The starting design is a 68-residue minibinder that lays its second strand alongside a strand of its target, a transposase family protein from Bacillaceae.

Target sequence: MFSVSLDLPEFEVVKQVFLEDCNLLHVEKNTTEERCSYCGFFTSHVHDWRTRKVRDLSVLGKPLFLFVKVYRYRCHNCNEVFSQTFESISPNKHQTNRYREYLYEMCIGSTIQEVSRKEKIPYTTVERIFYSVAKQKEKEHLETLESVLENHE

Starting binder: MKRYNLILEFREYDKKGKYTGISYEIDIMQSSDLDLVLDMLREVINDEDYKEDKNGVLSYKIIEVEVQ

Folding the sequences together gives this model.
């Protein structure tokens, strides 16, 4: 059978489903413990979990969806419950960071309307992603300018 | 400790509405709070993200499991 590397090293693929018009990958973060977001202590005590559907870069011309198992952990030190986080997916986003960047780049070379049509994503969703990524890039540019000015001064 | 797992089974249909022969399961949620699991079931059944044009929910099950 054909396979491709996901190139998201924080994730382990636990199941693959190949559909006619898309591919589905069930993934989990490759870890046995997480650092508590409140106190910094590590815990492996799983409280519960839920699956998030996240759009990623297409593979061989077919959309790719990740079914990401997101654990909540209970910290034994402070007794708080906290959600697992990821480098590749921002909290509460329905796309990987790299797919959001890809959509931005596609809009630069075309229009939001054309990208919405090609990627089969609602116009307002593409628009929201485009402006969100654009704002982040503007912020990064300003931070770079501050660094360059400090180095010359 | 008792936990409840919500699992949905989907079928892929082509553009003409014909079953493609592919079905698959998605493990949606695990929680000790059955009311949360039932709320999630209602959400997923009505969620456009899980009800793509060509895929339909075939069945669902809630499995009681014991966890350390």
């Amino acid at each position: 059978m054909f396979s491709v590397s996901l190139d998201l090293p924080e994730f382990e693929v636990v199941k693959q489903v190949f559909l006619e018009d898309c591919n589905l990958l069930h993934v989990e973060k490759n870890t046995t413990e997480e650092r508590c977001s409140y106190c910094g202590f590590f815990t492996s005590h799983v409280h519960d979990w839920r699956t998030r559907k996240v759009r990623d870069l297409s593979v061989l011309g077919k959309p790719l969806f990740l079914f990401v198992k997101v654990y909540r952990y209970r910290c034994h030190n402070c007794n708080e419950v906290f959600s697992q986080t990821f480098e590749s997916i921002s909290p509460n986003k329905h796309q990987t960071n790299r797919y959001r960047e890809y959509l931005y780049e596609m809009c630069i070379g075309s229009t939001i309307q054309e990208v919405s049509r090609k990627e089969k994503i609602p116009y307002t969703t593409v628009e929201r992603i485009f402006y969100s990524v654009a704002k982040q890039k503007e912020k990064e540019h300003l931070e770079t300018l501050e660094s360059v000015l400090e180095n010359h001064e | 400790m008792k936990r409840y797992n919500l699992i949905l089974e989907f079928r892929e249909y082509d553009k003409k509405g014909k079953y493609t022969g592919i079905s698959y399961e998605i493990d949606i949620m695990q929680s000790s709070d059955l009311d949360l699991v039932l709320d999630m079931l209602r959400e997923v059944i009505n969620d456009e993200d899980y009800k793509e044009d060509k895929n339909g929910v075939l069945s669902y099950k809630i499995i009681e499991v014991e966890v350390q």

Binder I28 and Q30 pair backbone to backbone with target T51 and W49. Binder I22, Y24 and I26 cover a largely nonpolar patch formed by target V17, L19, L24, H26 and F67. From the first strand, binder R3 and E12 hydrogen-bond to the target backbone, while binder loop residues E52 and K54 form salt bridges with target K53 and D21.

All structures and binding outcomes here are computed predictions, untested by experiment. Each edit changes the binder, and each variant is compared with the parent, the best design so far.

## Variant 1

Q: Is Q30→Y + E52→V predicted to be a gain-of-affinity change?

A: No, predicted affinity falls sharply, and no reliable pose emerges. The edits replace a glutamine that hydrogen-bonds to target W49 and a glutamate paired with target K53. Tyrosine may fit poorly at the strand pairing, but neither edit is tested alone.

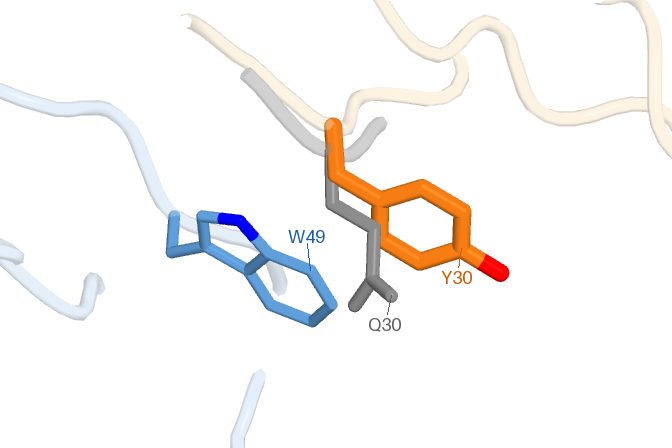
Q30→Y beside target W49, with the old side chain gray, the new one orange and target residues blue. Each close-up shows one of several predicted models, with close polar atoms joined by dashes; the text follows the consensus of the predictions, so the two can differ.

## Variant 2

Q: Would you expect E12→L + I28→T + Q30→Y to help the binder engage the target?

A: No, it should hinder engagement severely. The model again cannot place the binder with confidence. Both strand-pairing residues change, and leucine cannot make E12's hydrogen bond to the target E20 backbone. Sharing Q30→Y with the previous variant makes that edit a suspect.

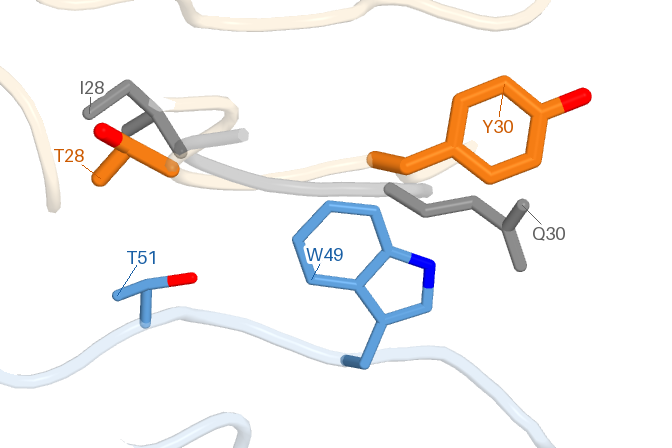
I28→T and Q30→Y with target W49 and T51.

## Variant 3

Q: Is the Y24→F + E52→A variant predicted to retain less affinity than the parent?

A: No, it retains about the same. Phenylalanine covers target V17, L19 and L24 as tyrosine does, suggesting that the ring is what matters in this pose. Alanine gives up the salt bridge to target K53 at no evident cost.

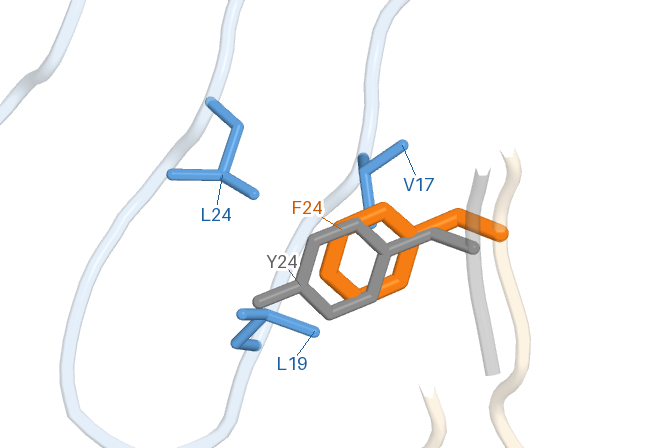
Y24→F with target V17, L19 and L24.

## Variant 4

Q: Does R3→T + D14→H bring a predicted gain in affinity?

A: No, it reduces predicted affinity. Threonine loses the long arginine's hydrogen bonds to the backbone of target V46 and H47. New hydrogen bonds, from binder H14 to target E20 and binder S31 to target D48, apparently do not compensate.

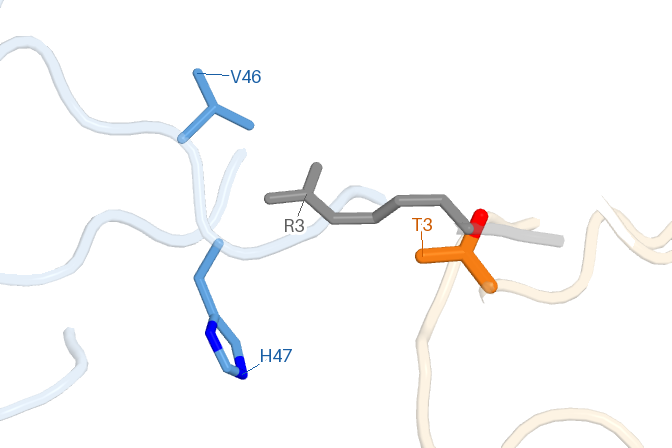
R3→T with target V46 and H47.

## Variant 5

Q: Would you expect R3→A + I26→M + E52→R to help engagement?

A: No, it should hinder it. Methionine still rests on target H26 and F67, but binder A3 and R52 find no lasting partner. Losing R3 is a plausible cause, as in the previous variant, though placing arginine near positively charged target K53 could also contribute.

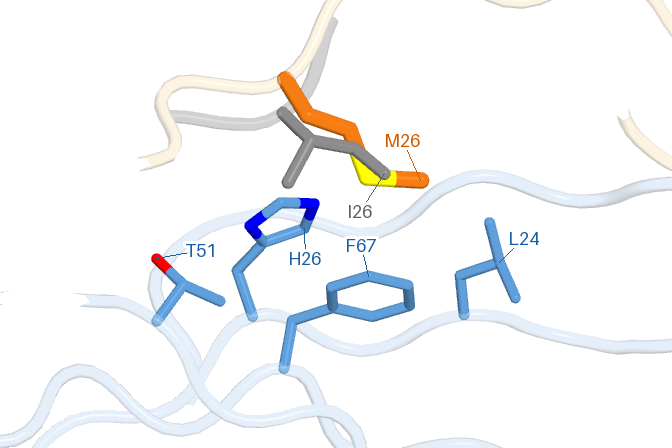
I26→M with target L24, H26, T51 and F67.

## Variant 6

Q: Does the E52→D variant retain less predicted affinity than the parent?

A: No, it holds about the same. The shorter aspartate keeps the charge but loses the salt bridge to target K53. This single edit suggests that the bridge contributes little, as is common for exposed ion pairs.

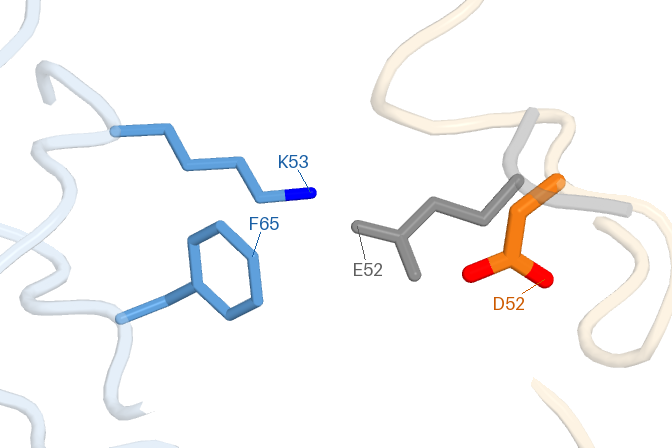
E52→D with target K53 and F65.

## Variant 7

Q: Is I22→V + I26→V + K54→Y a gain-of-affinity combination in the model?

A: Yes, predicted affinity improves, and this becomes the parent. Binder V22 only grazes target V17 and L19, while V26 stays against target H26 and F67. In the binder loop, Y54 trades lysine's salt bridge with target D21 for packing against target F67 and a hydrogen bond to the target T51 backbone. The aromatic contact may explain the gain, but the edits are not separated.

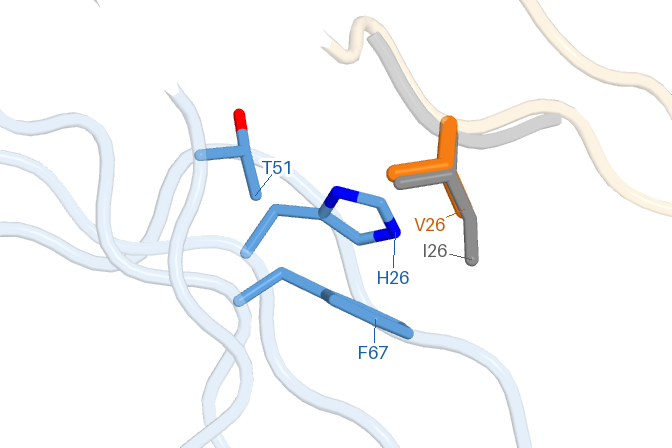
I26→V with target H26, T51 and F67.

## Variant 8

Q: Would you expect D49→E to help the binder engage?

A: No, predicted engagement seems unaffected. In this parent, neither acid at this loop position keeps in contact with the target, so the extra length has little to act on.

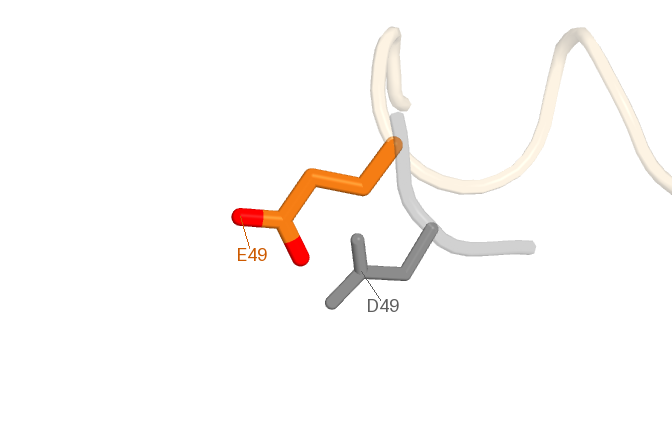
D49→E, with no target residue close enough to draw.

## Variant 9

Q: Is the E12→L variant expected to retain less affinity than the parent?

A: Yes, it retains less. Leucine still touches target L19 but loses the packing and backbone hydrogen bond with target E20, and several contacts along the binder's second strand loosen. Glutamate's polar grip seems to outweigh the cost of sitting near another acid.

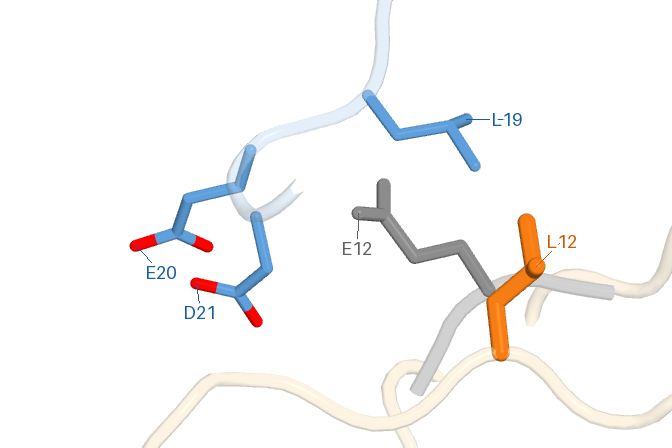
E12→L with target L19, E20 and D21.

## Variant 10

Q: Is E12→Q + V22→I + Q30→P predicted to gain affinity?

A: No, predicted affinity drops steeply, with no trustworthy pose. Glutamine removes the charge at binder position 12, and isoleucine restores the original residue at 22. Proline is the likeliest problem, since it lacks the backbone NH used in strand pairing and sits opposite target W49.

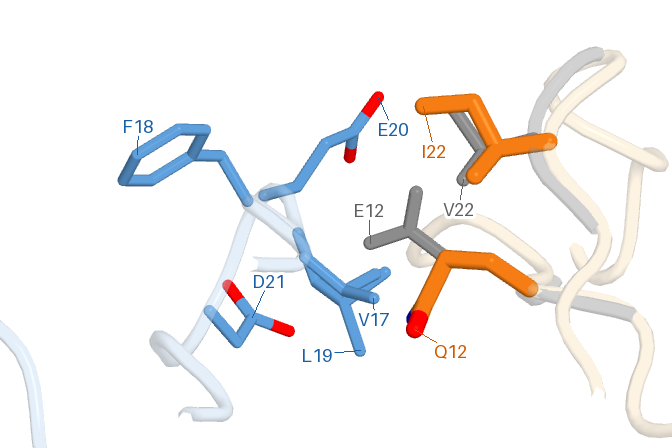
E12→Q and V22→I, laid onto the parent's pose, with target V17, F18, L19, E20 and D21.

## Variant 11

Q: Would you expect E12→M + V26→M to help engagement?

A: No, it should hinder it greatly. Like leucine, binder M12 keeps only the contact with target L19. Binder M26 reaches target T51 as well as H26 and F67, but the pose shifts and binder Y24 leaves target L19. The longer side chain at 26 may compound the loss of glutamate.

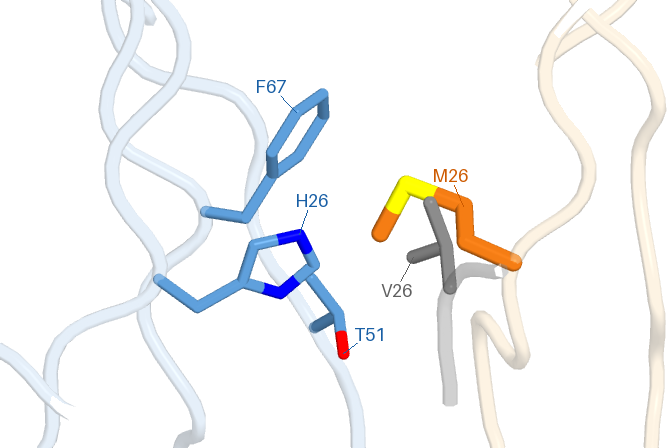
V26→M with target H26, T51 and F67.

## Variant 12

Q: Does the T20→I variant retain less predicted affinity than the parent?

A: Yes, far less, and its pose is uncertain. This loop threonine only brushes target E20, so the contacts do not explain such a large effect.

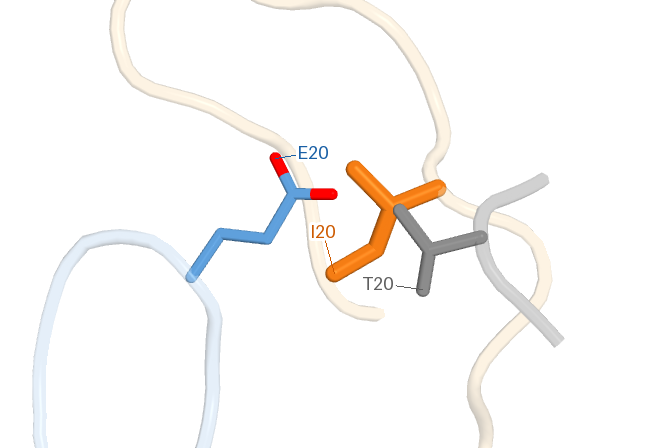
T20→I, laid onto the parent's pose, with target E20.

## Variant 13

Q: Is I28→W predicted to be a gain-of-affinity substitution?

A: Yes, predicted affinity improves, and the edit is carried forward. Tryptophan preserves the backbone pairing with target T51 and adds packing against target T51 and F67. The pose shifts, with binder S31 gaining a hydrogen bond to target D48 and binder E12 losing its bond to target E20. The broad ring probably covers surface that isoleucine leaves open.

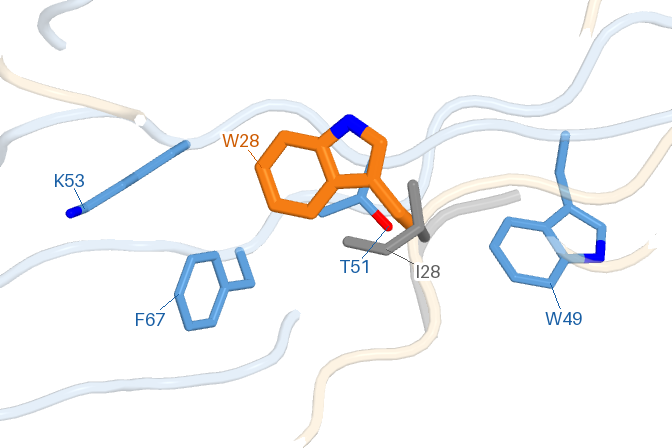
I28→W with target W49, T51, K53 and F67.

## Variant 14

Q: Would you expect Q30→N + N55→L to help the binder engage?

A: Yes, it should help, and this is the new parent. Asparagine keeps the pairing and packing with target W49. On the binder's third strand, leucine meets target C22, where asparagine had no steady partner. As the pose shifts, binder E12 hydrogen-bonds to the backbone of target E20 and D21. The new nonpolar contact is a plausible contributor.

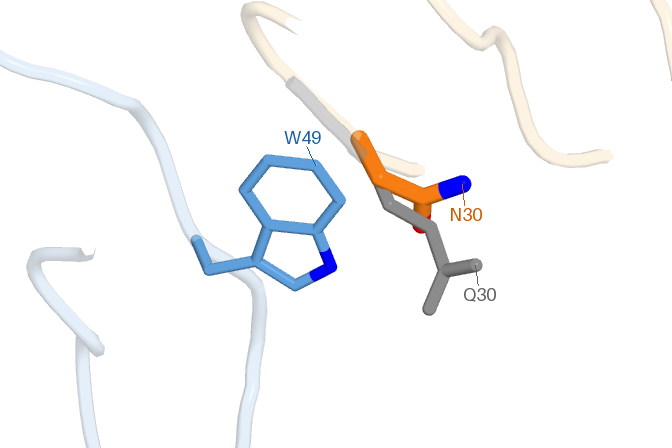
Q30→N with target W49.

## Variant 15

Q: Is the M29→Y + N30→G + D53→F variant predicted to retain less affinity than the parent?

A: Yes, much less. Binder Y29 extends beyond target R50 to D48 and W49, but G30 keeps only its backbone pairing with target W49. Binder F53 loses aspartate's salt bridge to target K53 and its packing on target F65. The pose shifts, and these losses, perhaps with glycine's flexibility, seem to outweigh the added contacts.

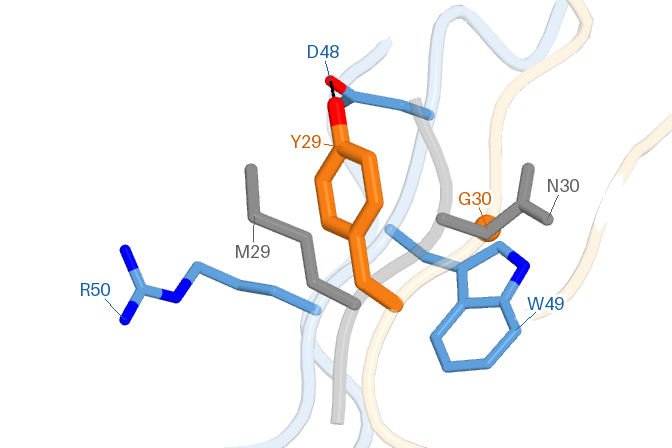
M29→Y and N30→G with target D48, W49 and R50.

## Variant 16

Q: Does N30→Q + D49→E offer a predicted affinity gain?

A: No, predicted affinity is essentially unchanged. Either amide pairs and packs with target W49, which hints that N55→L supplied the gain in variant 14. Binder position 49 now touches target H94, and glutamate keeps that contact while losing a hydrogen bond to target T125.

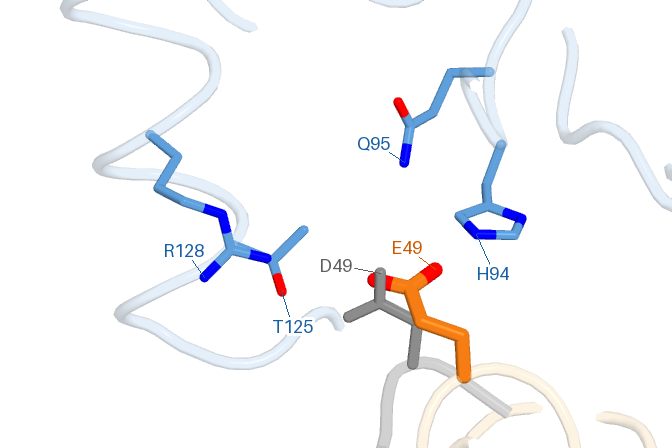
D49→E with target H94, Q95, T125 and R128.

## Variant 17

Q: Would you expect D14→N + E52→A to help engagement?

A: No, it looks unaffected in the model. Asparagine keeps aspartate's packing on target D21 and its backbone hydrogen bond to target K120, neither of which needs a charge. Binder A52 settles against target P122 without evident benefit.

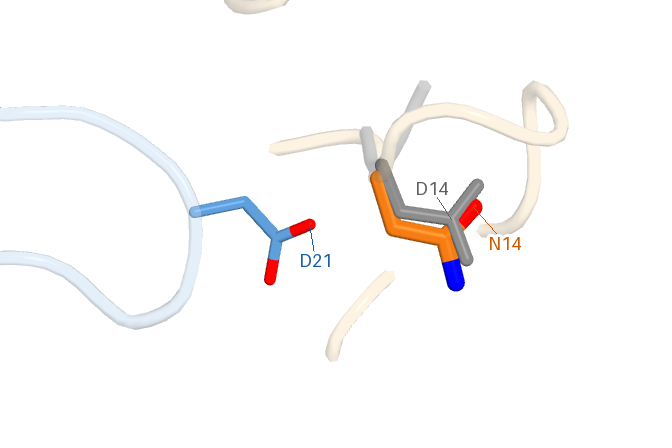
D14→N with target D21.

## Variant 18

Q: Does the Y24→N + W28→Q + Y54→Q variant retain less predicted affinity than the parent?

A: Yes, far less. Binder N24 and Q28 still hydrogen-bond to target H26 and T51, respectively, but both lose target F67. Binder Q54 abandons target C22, P63, F65 and K120, and the pose shifts. Amides apparently cannot replace the packing of these rings, though each ring's share is unknown.

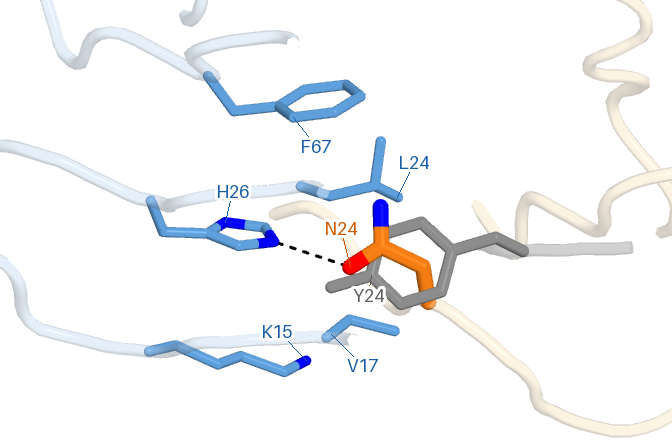
Y24→N with target K15, V17, L24, H26 and F67.

## Variant 19

Q: Is E12→P + V26→E + N30→Q a predicted gain-of-affinity change?

A: No, it reduces predicted affinity. Proline loses glutamate's hydrogen bonds to the backbone of target E20, D21 and C22. Binder E26 gains a salt bridge to target K15 and a hydrogen bond to target H26, partners that binder Y24 loses, and it leaves target F67. Q30 appeared tolerated earlier, so the other edits are the likelier causes.

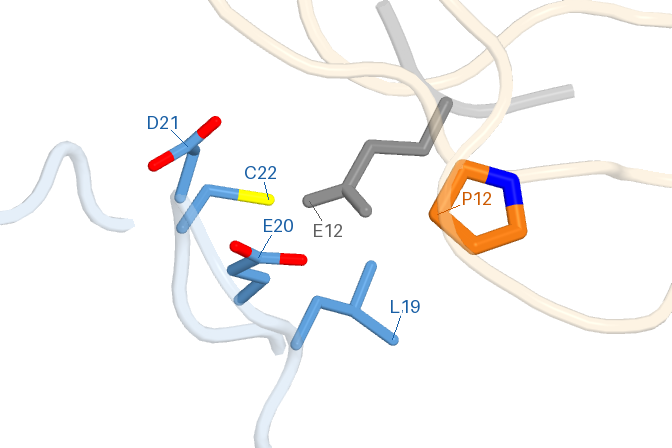
E12→P with target L19, E20, D21 and C22.

## What the target wants

The best design is variant 14, which carries I22→V + I26→V + I28→W + Q30→N + K54→Y + N55→L. It is predicted to bind far better than the start, with a confidently modelled interface.

Final binder: MKRYNLILEFREYDKKGKYTGVSYEVDWMNSSDLDLVLDMLREVINDEDYKEDYLGVLSYKIIEVEVQ

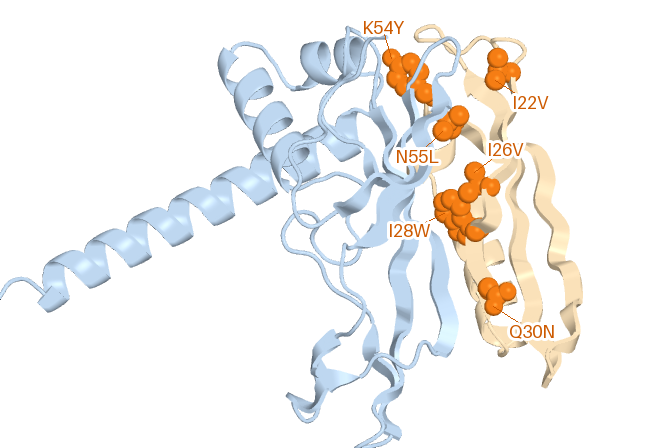
The final complex, with the target pale blue, the binder pale orange and side chains changed from the start as orange spheres.

The predictions favor strand pairing from binder positions 28 and 30 to target T51 and W49, surrounded by aromatic and nonpolar packing. Tryptophan at binder 28 has the clearest support. An aromatic ring at 24 and valine at 26 suit the patch around target F67, while binder Y54 and L55 cover the area around target C22. Binder position 30 accepts asparagine or glutamine, whereas variants with tyrosine, proline or glycine there all fare much worse, though always alongside other edits.

The predictions also favor keeping binder E12 and probably R3, whose polar side chains reach the target backbone, along with T20 and, less certainly, D53. Binder position 52 tolerates alanine or aspartate, and 49 takes either acid. Avoid nonpolar replacements at 12, isoleucine at 20, and exchanging the interface's aromatic rings for amides.